A glutamate projecting from a helix, amid nonpolar side chains and beside an exposed strand edge, marked the binding site on the target, a fluoroacetyl-CoA-specific thioesterase-like domain-containing protein from Fusobacteriales. The structures and effects described here came from a prediction model, not from measurement, and may not reflect real binding.

Target sequence: MLEVGMKLEVEKLVTDNDTASKAASGAVEVLATPFMIAWMEEASLHLAQKGLENGLTTVGTEVNIKHLKGTLVGKTVKIVSVLREIDRKKLVFDVEALEDGVVVGTGTHTRFIIDPVKFYEKLKNAK

Starting 82-residue minibinder: GKSLTEKQKKEIAEIKKKEFGEDVEVWFYQFDFQGEPYVFIIVLFKDPNDDDDPNSVGSYRAVIFELPVDAAKEVLKLLKNQ

A model of the two together, with the target as the first chain:
């Protein structure tokens, strides 16, 4: 059962594949913002799944974040997702990314509870 | 195919830029979920009103499309036929 205050933490190693581009700029390789966002969303997907009955899942719609500090390749980032709000099918999560206990990213993420069979069939059949 | 091809990613990115504006960035993150390949299609907007902190990377909004990789391929096929 979903409850406000449910929390999930996951650690992610930053690799060469997680940077902005194998960017030709010669800049120091740091974790790309969209992959930090993806990790926050993935954590929130898994967190919601723990509280849902079999056959249901969630889809995300939006993430709003501030990326406070770049994280070098080879460093580990802890991703934290906390379920802050439940409004019928709507779920709002507080999300953070931390490097060695320092917050390097923070924001909010919205997901909706769905029946995946019905959802993807509607998507395939929609105009 | 357990993943989108580079051609498929380029085609999806073109469609998303037509929908959300040519200035958005479109990124792809693929992972396994419940034993199936999944993809996040990330349409990234940088907030033009960033704070003045020189140590900050920036403020961002993302609109994300989430689905199994095979479903994404089918949706792309349908969109190309329109």
């Amino acid at each position: 059962m979903l409850e406000v205050g449910m929390k999930l933490e996951v650690e992610k190693l930053v690799t060469d594949n997680d940077t902005a581009s194998k960017a030709a700029s010669g800049a120091v390789e740091v974790l790309a913002t969209p992959f930090m966002i993806a990790w926050m969303e993935e954590a929130s997907l898994h967190l919601a799944q723990k509280g849902l009955e079999n056959g249901l899942t969630t889809v995300g719609t939006e993430v709003n974040i501030k990326h406070l500090k770049g994280t070098l390749v080879g460093k580990t980032v802890k991703i934290v997702s906390v379920l802050r709000e439940i409004d019928r099918k709507k779920l709002v999560f507080d999300v953070e990314a931390l490097e060695d206990g320092v917050v390097v990213g923070t924001g909010t993420h919205t997901r909706f509870i769905i029946d995946p069979v019905k959802f993807y069939e509607k998507l395939k059949n929609a105009k | 195919g357990k993943s989108l091809t580079e051609k498929q990613k380029k085609e999806i990115a073109e469609i998303k830029k037509k929908e959300f504006g040519e200035d958005v960035e479109v990124w792809f993150y693929q992972f396994d979920f419940q034993g199936e390949p999944y993809v996040f299609i990330i349409v990234l907007f940088k907030d033009p009103n960033d704070d003045d902190d020189p140590n900050s990377v920036g403020s961002y909004r993302a609109v994300i499309f989430e689905l199994p990789v095979d479903a994404a391929k089918e949706v792309l096929k349908l969109l190309k036929n329109q």

The binder's first two strands covered the target helix bearing that glutamate, Glu41. Its third strand paired with the target's strand edge, and its second helix met the target's Leu123 and Lys124. Each mutant was built on the running best, initially the starting design, and compared with it. Below, changed residues are the binder's and their contact partners are the target's.

The first mutant combined F31Y, F33Y and Y60L. Phe31 had touched Glu42 and Leu45, Phe33 had covered Leu45, His46 and Gln49, and Tyr60 had rested on Thr33, Ile65 and His67. It was predicted to bind far worse. No reliable pose emerged, so the loss could not be traced to any one change.

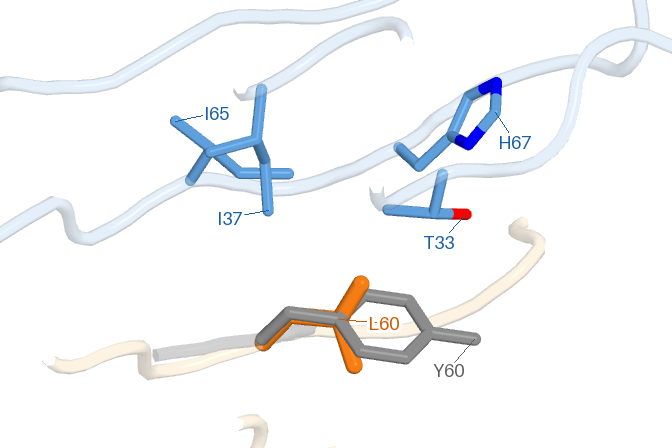
Y60L beside Thr33, Ile37, Ile65 and His67, with the old side chain gray, the new one orange and target residues blue. Only one of the repeated predictions is pictured each time, with dashes for its possible hydrogen bonds; the description keeps to bonds found in a majority of the models.

Y60W alone enlarged the ring at that third-strand position, whose backbone also hydrogen-bonded to Ile65. The modelled interface deteriorated. Tryptophan kept Thr33 and Ile65 but left His67, and the binder's Ser56 lost its hydrogen bond to the His67 backbone. The larger ring may have unsettled the adjoining loop.

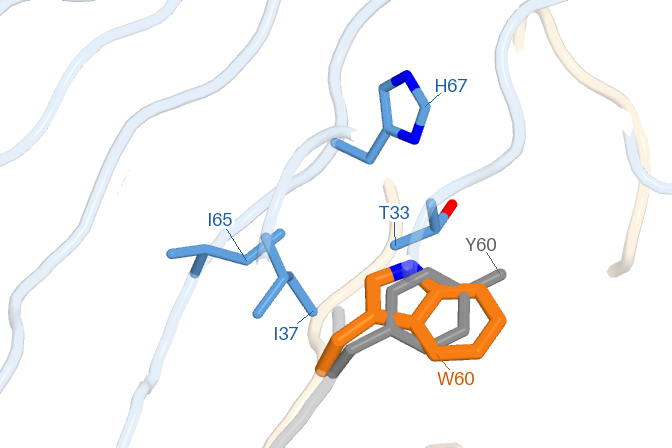
Y60W near the target's Thr33, Ile65 and His67.

Q8E altered a first-helix glutamine that had no steady target contact. Predicted binding was essentially unchanged. The glutamate also stayed clear of the target, which probably explained the indifference.

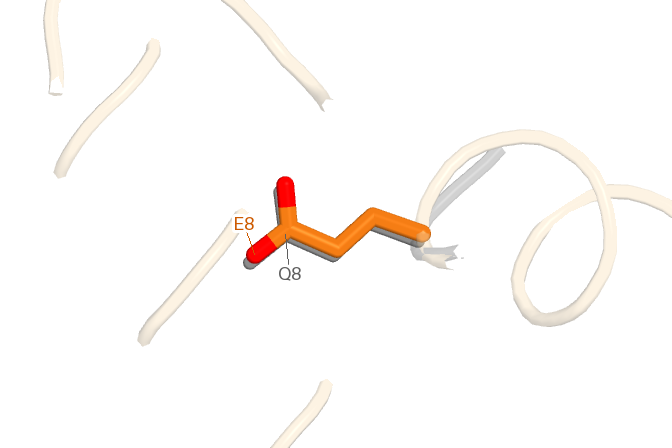
Q8E, with no target residue close enough to draw.

E66D shortened a third-strand acid that had formed a salt bridge with Arg111, hydrogen-bonded to the Gly60 backbone and packed against Val59 and the like-charged Glu41. This mutant outperformed in silico and became the running best. Aspartate kept the Arg111, Gly60 and Val59 contacts, and its backbone gained a hydrogen bond to Tyr120. It remained near Glu41 but no longer pressed against it, perhaps easing an unfavorable contact.

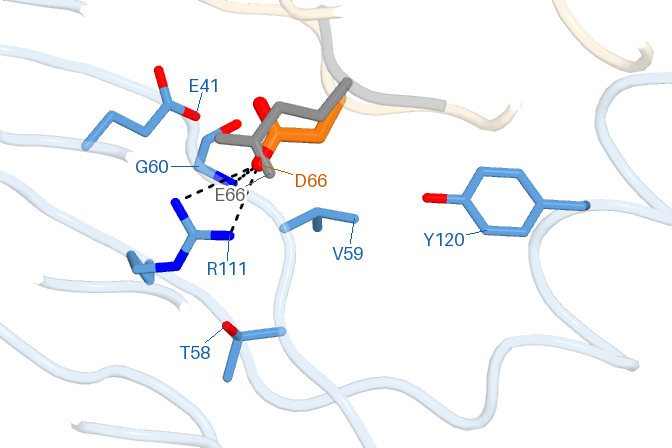
E66D among the target's Glu41, Val59, Gly60, Arg111 and Tyr120.

In the second helix, V75L lengthened a side chain lying against Leu123. The modelled interface held level, and valine was retained. Leucine met the same partner, suggesting that either aliphatic residue sufficed.

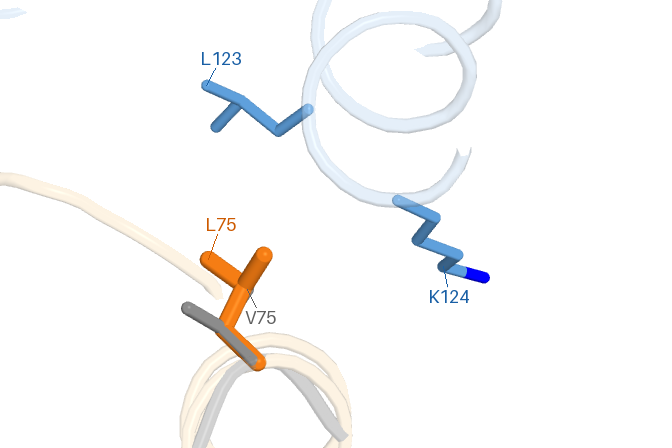
V75L beside the target's Leu123 and Lys124.

Y60W, I64V and D66S were then combined along the third strand. Tyr60 had contacted Thr33, Ile65 and His67, Ile64 had touched Glu41 and Val63, and Asp66 had paired with Arg111. The result was expected to be a weaker binder. Tryptophan again missed His67, valine kept Glu41, and serine scarcely reached the target. Y60W had already hurt alone, and the missing salt bridge may have contributed.

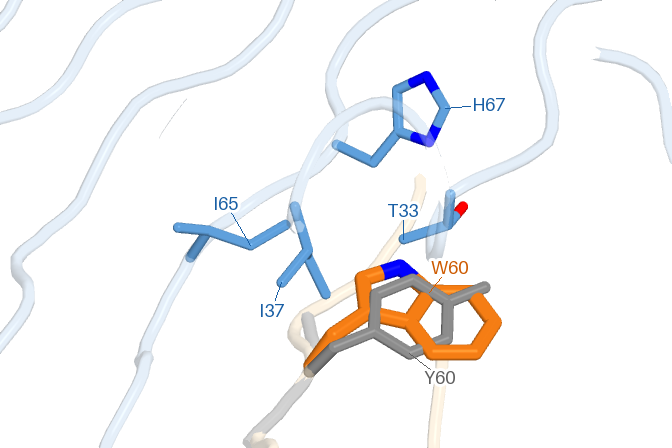
Y60W, one of this mutant's changes, near the target's Thr33, Ile65 and His67.

S59E placed an acid at a third-strand position that had only grazed Ile65 and Lys66. It was predicted to bind about as well and was not kept. Glutamate formed a salt bridge with Lys66, but an exposed ion pair often gains little over contact with water.

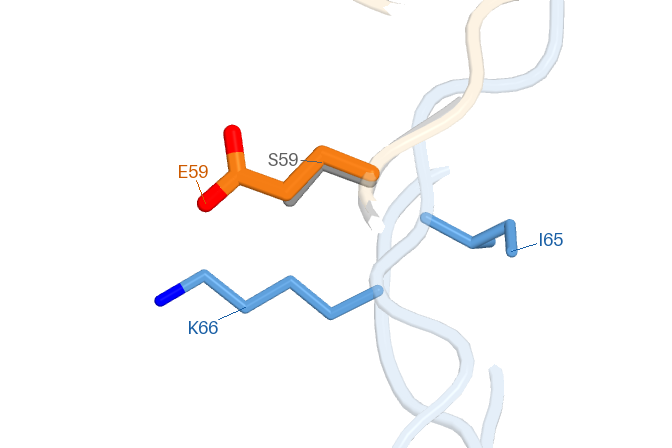
S59E next to the target's Ile65 and Lys66.

D66S by itself removed the carboxylate that engaged Arg111 and Gly60. The change was expected to hurt. Only the backbone hydrogen bond to Tyr120 survived, implying that the acid's interactions outweighed any repulsion from Glu41.

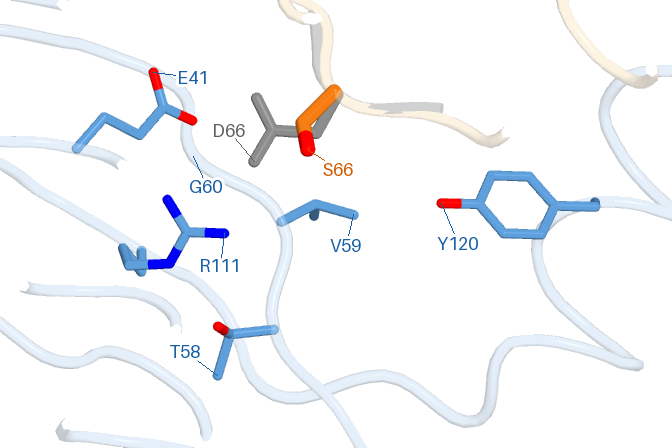
D66S among the target's Glu41, Gly60, Arg111 and Tyr120.

V57A trimmed a loop residue that had packed on His67 and Lys69 and shared a backbone hydrogen bond with His67. The mutant performed comparably in silico and was set aside. Alanine gave up those contacts and touched Leu68 instead, so the loop appeared adaptable.

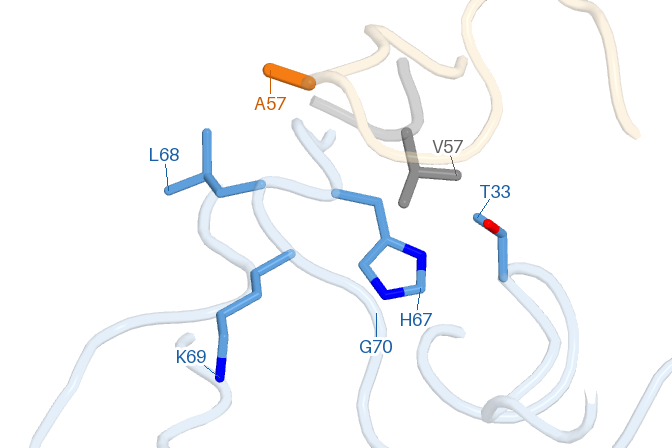
V57A near the target's His67, Leu68 and Lys69.

Another mutant joined V57P, I64V and A71I. Val57 had lain on His67 and Lys69, Ile64 had touched Glu41 and Val63 and paired with the Thr61 backbone, and second-helix Ala71 had barely reached Tyr120 and Lys124. It was predicted to bind better and became the running best, with Asp66 retained. Proline kept the loop's packing without the backbone hydrogen bond, valine nestled against Glu41, Gly60 and Thr61, and isoleucine packed on Tyr120 and Lys124. A stiffer loop, a closer strand fit or added nonpolar contact could each have helped, but none was isolated.

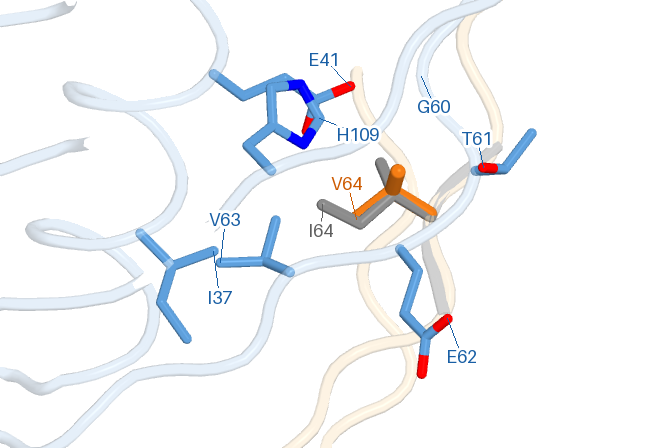
I64V among the target's Glu41, Gly60, Thr61 and Val63.

W27V and Y29S, in the first strand, accompanied S59W. Trp27 had covered Pro34 and Phe35, while Tyr29 had spanned Phe35, Ala38, Trp39 and Glu42, hydrogen-bonding to Glu42. Ser59 had only skimmed Ile65 and Lys66. The mutant underperformed in silico. Val27 kept its partners and Trp59 packed on Ile65 and Lys66, but Ser29 merely brushed Ala38. Losing the tyrosine's broad coverage was a plausible, though unseparated, cause.

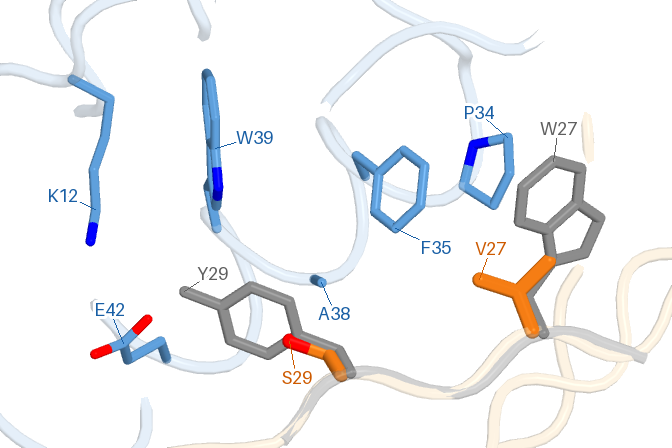
Y29S and W27V facing the target's Pro34, Phe35, Ala38, Trp39 and Glu42.

D51W replaced a loop aspartate that had formed a salt bridge with Lys66. Predicted binding hardly moved, and the change was dropped. Tryptophan found no steady partner, again suggesting that pairing with Lys66 mattered little.

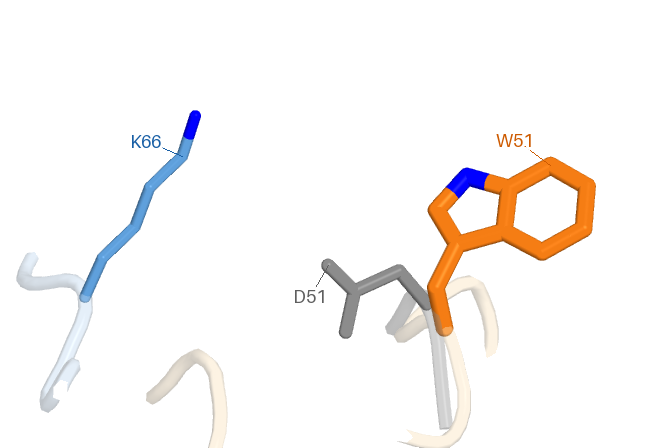
D51W near the target's Lys66.

V64K introduced a long, positive side chain where valine had sat against Glu41, Gly60 and Thr61. The modelled interface deteriorated sharply. No dependable pose remained. Despite the nearby Glu41, lysine may have been too long and too costly to bury between the paired strands and the target helix.

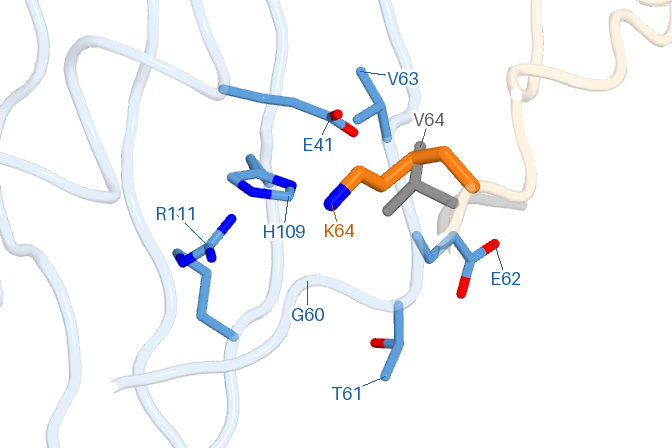
V64K amid the target's Glu41, Gly60, Thr61 and Arg111.

S56Q, D66L and P68V came next. Loop residue Ser56 had touched Leu68 and hydrogen-bonded to the His67 backbone, Asp66 had engaged Arg111 and Gly60, and Pro68 had rested on Tyr120. This was expected to be a much weaker binder. Glutamine made no lasting contact and Leu66 touched only Leu45, while Val68 kept Tyr120. Loss of the acid probably contributed, as with D66S, but the other changes could have added to the damage.

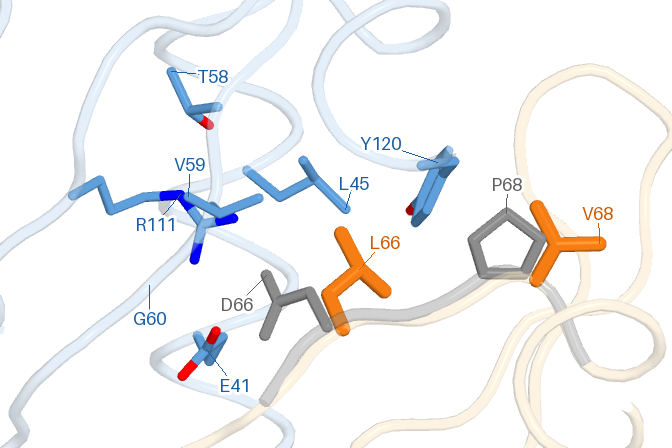
D66L and P68V near the target's Leu45, Gly60, Arg111 and Tyr120.

L78E put a charge on a second-helix position that had packed against Lys124. It was expected neither to help nor to hurt, and leucine stayed. Glutamate instead formed a salt bridge with Lys127, apparently an even trade.

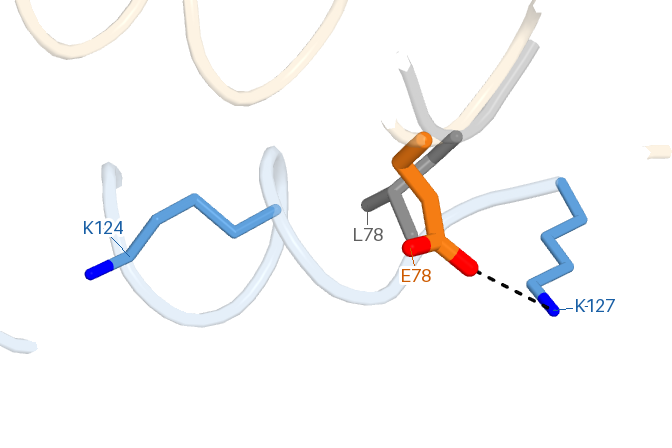
L78E beside the target's Lys124 and Lys127.

F33Y, I42K and S59N were introduced together. Phe33 had covered Leu45, His46 and Gln49, second-strand Ile42 had packed on Ala38, and Ser59 had made little contact. The mutant was predicted to bind much worse. Tyrosine added a hydrogen bond to Gln49, asparagine touched Lys66, and lysine formed a salt bridge with Glu41 while lying against Pro34 and Ile37. Burying that charge in a nonpolar patch may have been costly, although F33Y had also appeared in the poorly performing first mutant.

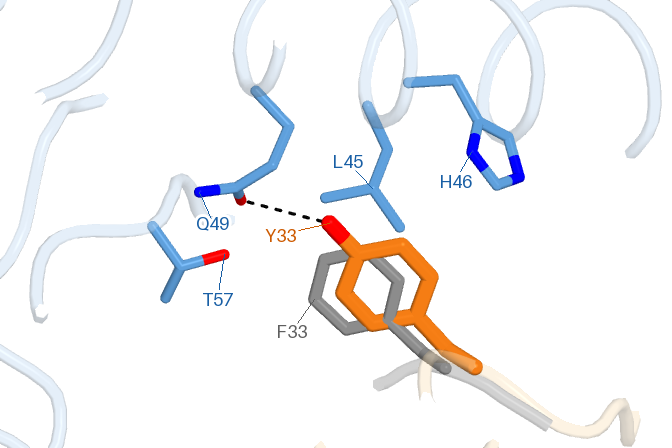
F33Y against the target's Leu45, His46 and Gln49.

Y29H, F40Y and I71Y formed a further mutant. Tyr29 had stretched from Phe35 to Glu42, second-strand Phe40 had covered Ala38, Glu41, Glu42 and Leu45, and Ile71 had met Tyr120 and Lys124. In silico, it underperformed. Histidine kept the Glu42 hydrogen bond but lost Phe35 and Trp39, Tyr40 lost Leu45, and Tyr71 retained its partners. Reduced nonpolar coverage of the target helix was a possible explanation.

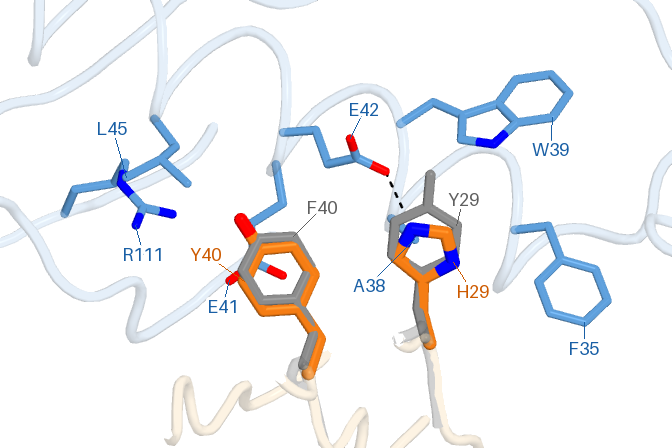
Y29H and F40Y facing the target's Phe35, Trp39, Glu42 and Leu45.

L78Y substituted a ring for the leucine against Lys124. The modelled interface was about as good, and the change was not adopted. Tyrosine leaned on Lys127 instead, consistent with a tolerant position at the rim.

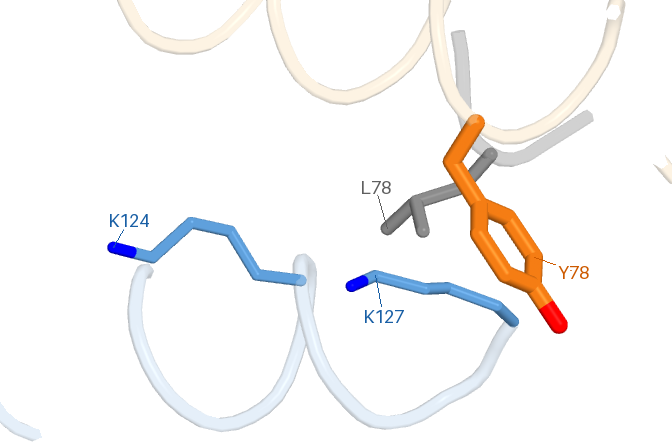
L78Y beside the target's Lys124 and Lys127.

The best design overall carried V57P, I64V, E66D and A71I. It had a confidently modelled interface and was predicted to bind better than the start.

Final sequence: GKSLTEKQKKEIAEIKKKEFGEDVEVWFYQFDFQGEPYVFIIVLFKDPNDDDDPNSPGSYRAVVFDLPVDIAKEVLKLLKNQ

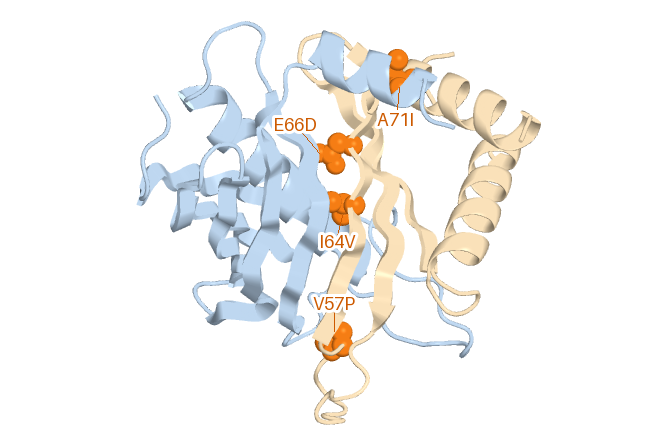
The final complex, with the target pale blue, the binder pale orange and side chains differing from the start as orange spheres.

The predictions favored a binder that paired its third strand with the target edge from Thr61 to His67 and covered the helix from Pro34 to Gln49 with aromatic and aliphatic side chains. On the binder, that meant Tyr29, Phe31, Phe33, Phe40 and Ile42, although these were varied only in combinations. Binder position 60 suited tyrosine over tryptophan, position 64 a compact branched residue, and position 66 an acid facing the target's Arg111, preferably aspartate. The best design also had Pro57 in its loop and Ile71 against the target's Tyr120 and Lys124.

The predictions argued against removing the acid at binder position 66 or placing lysine at 64 and, less certainly, against lysine at 42 or smaller residues at 29. Peripheral salt bridges to the target's Lys66 and Lys127 brought no clear predicted gain.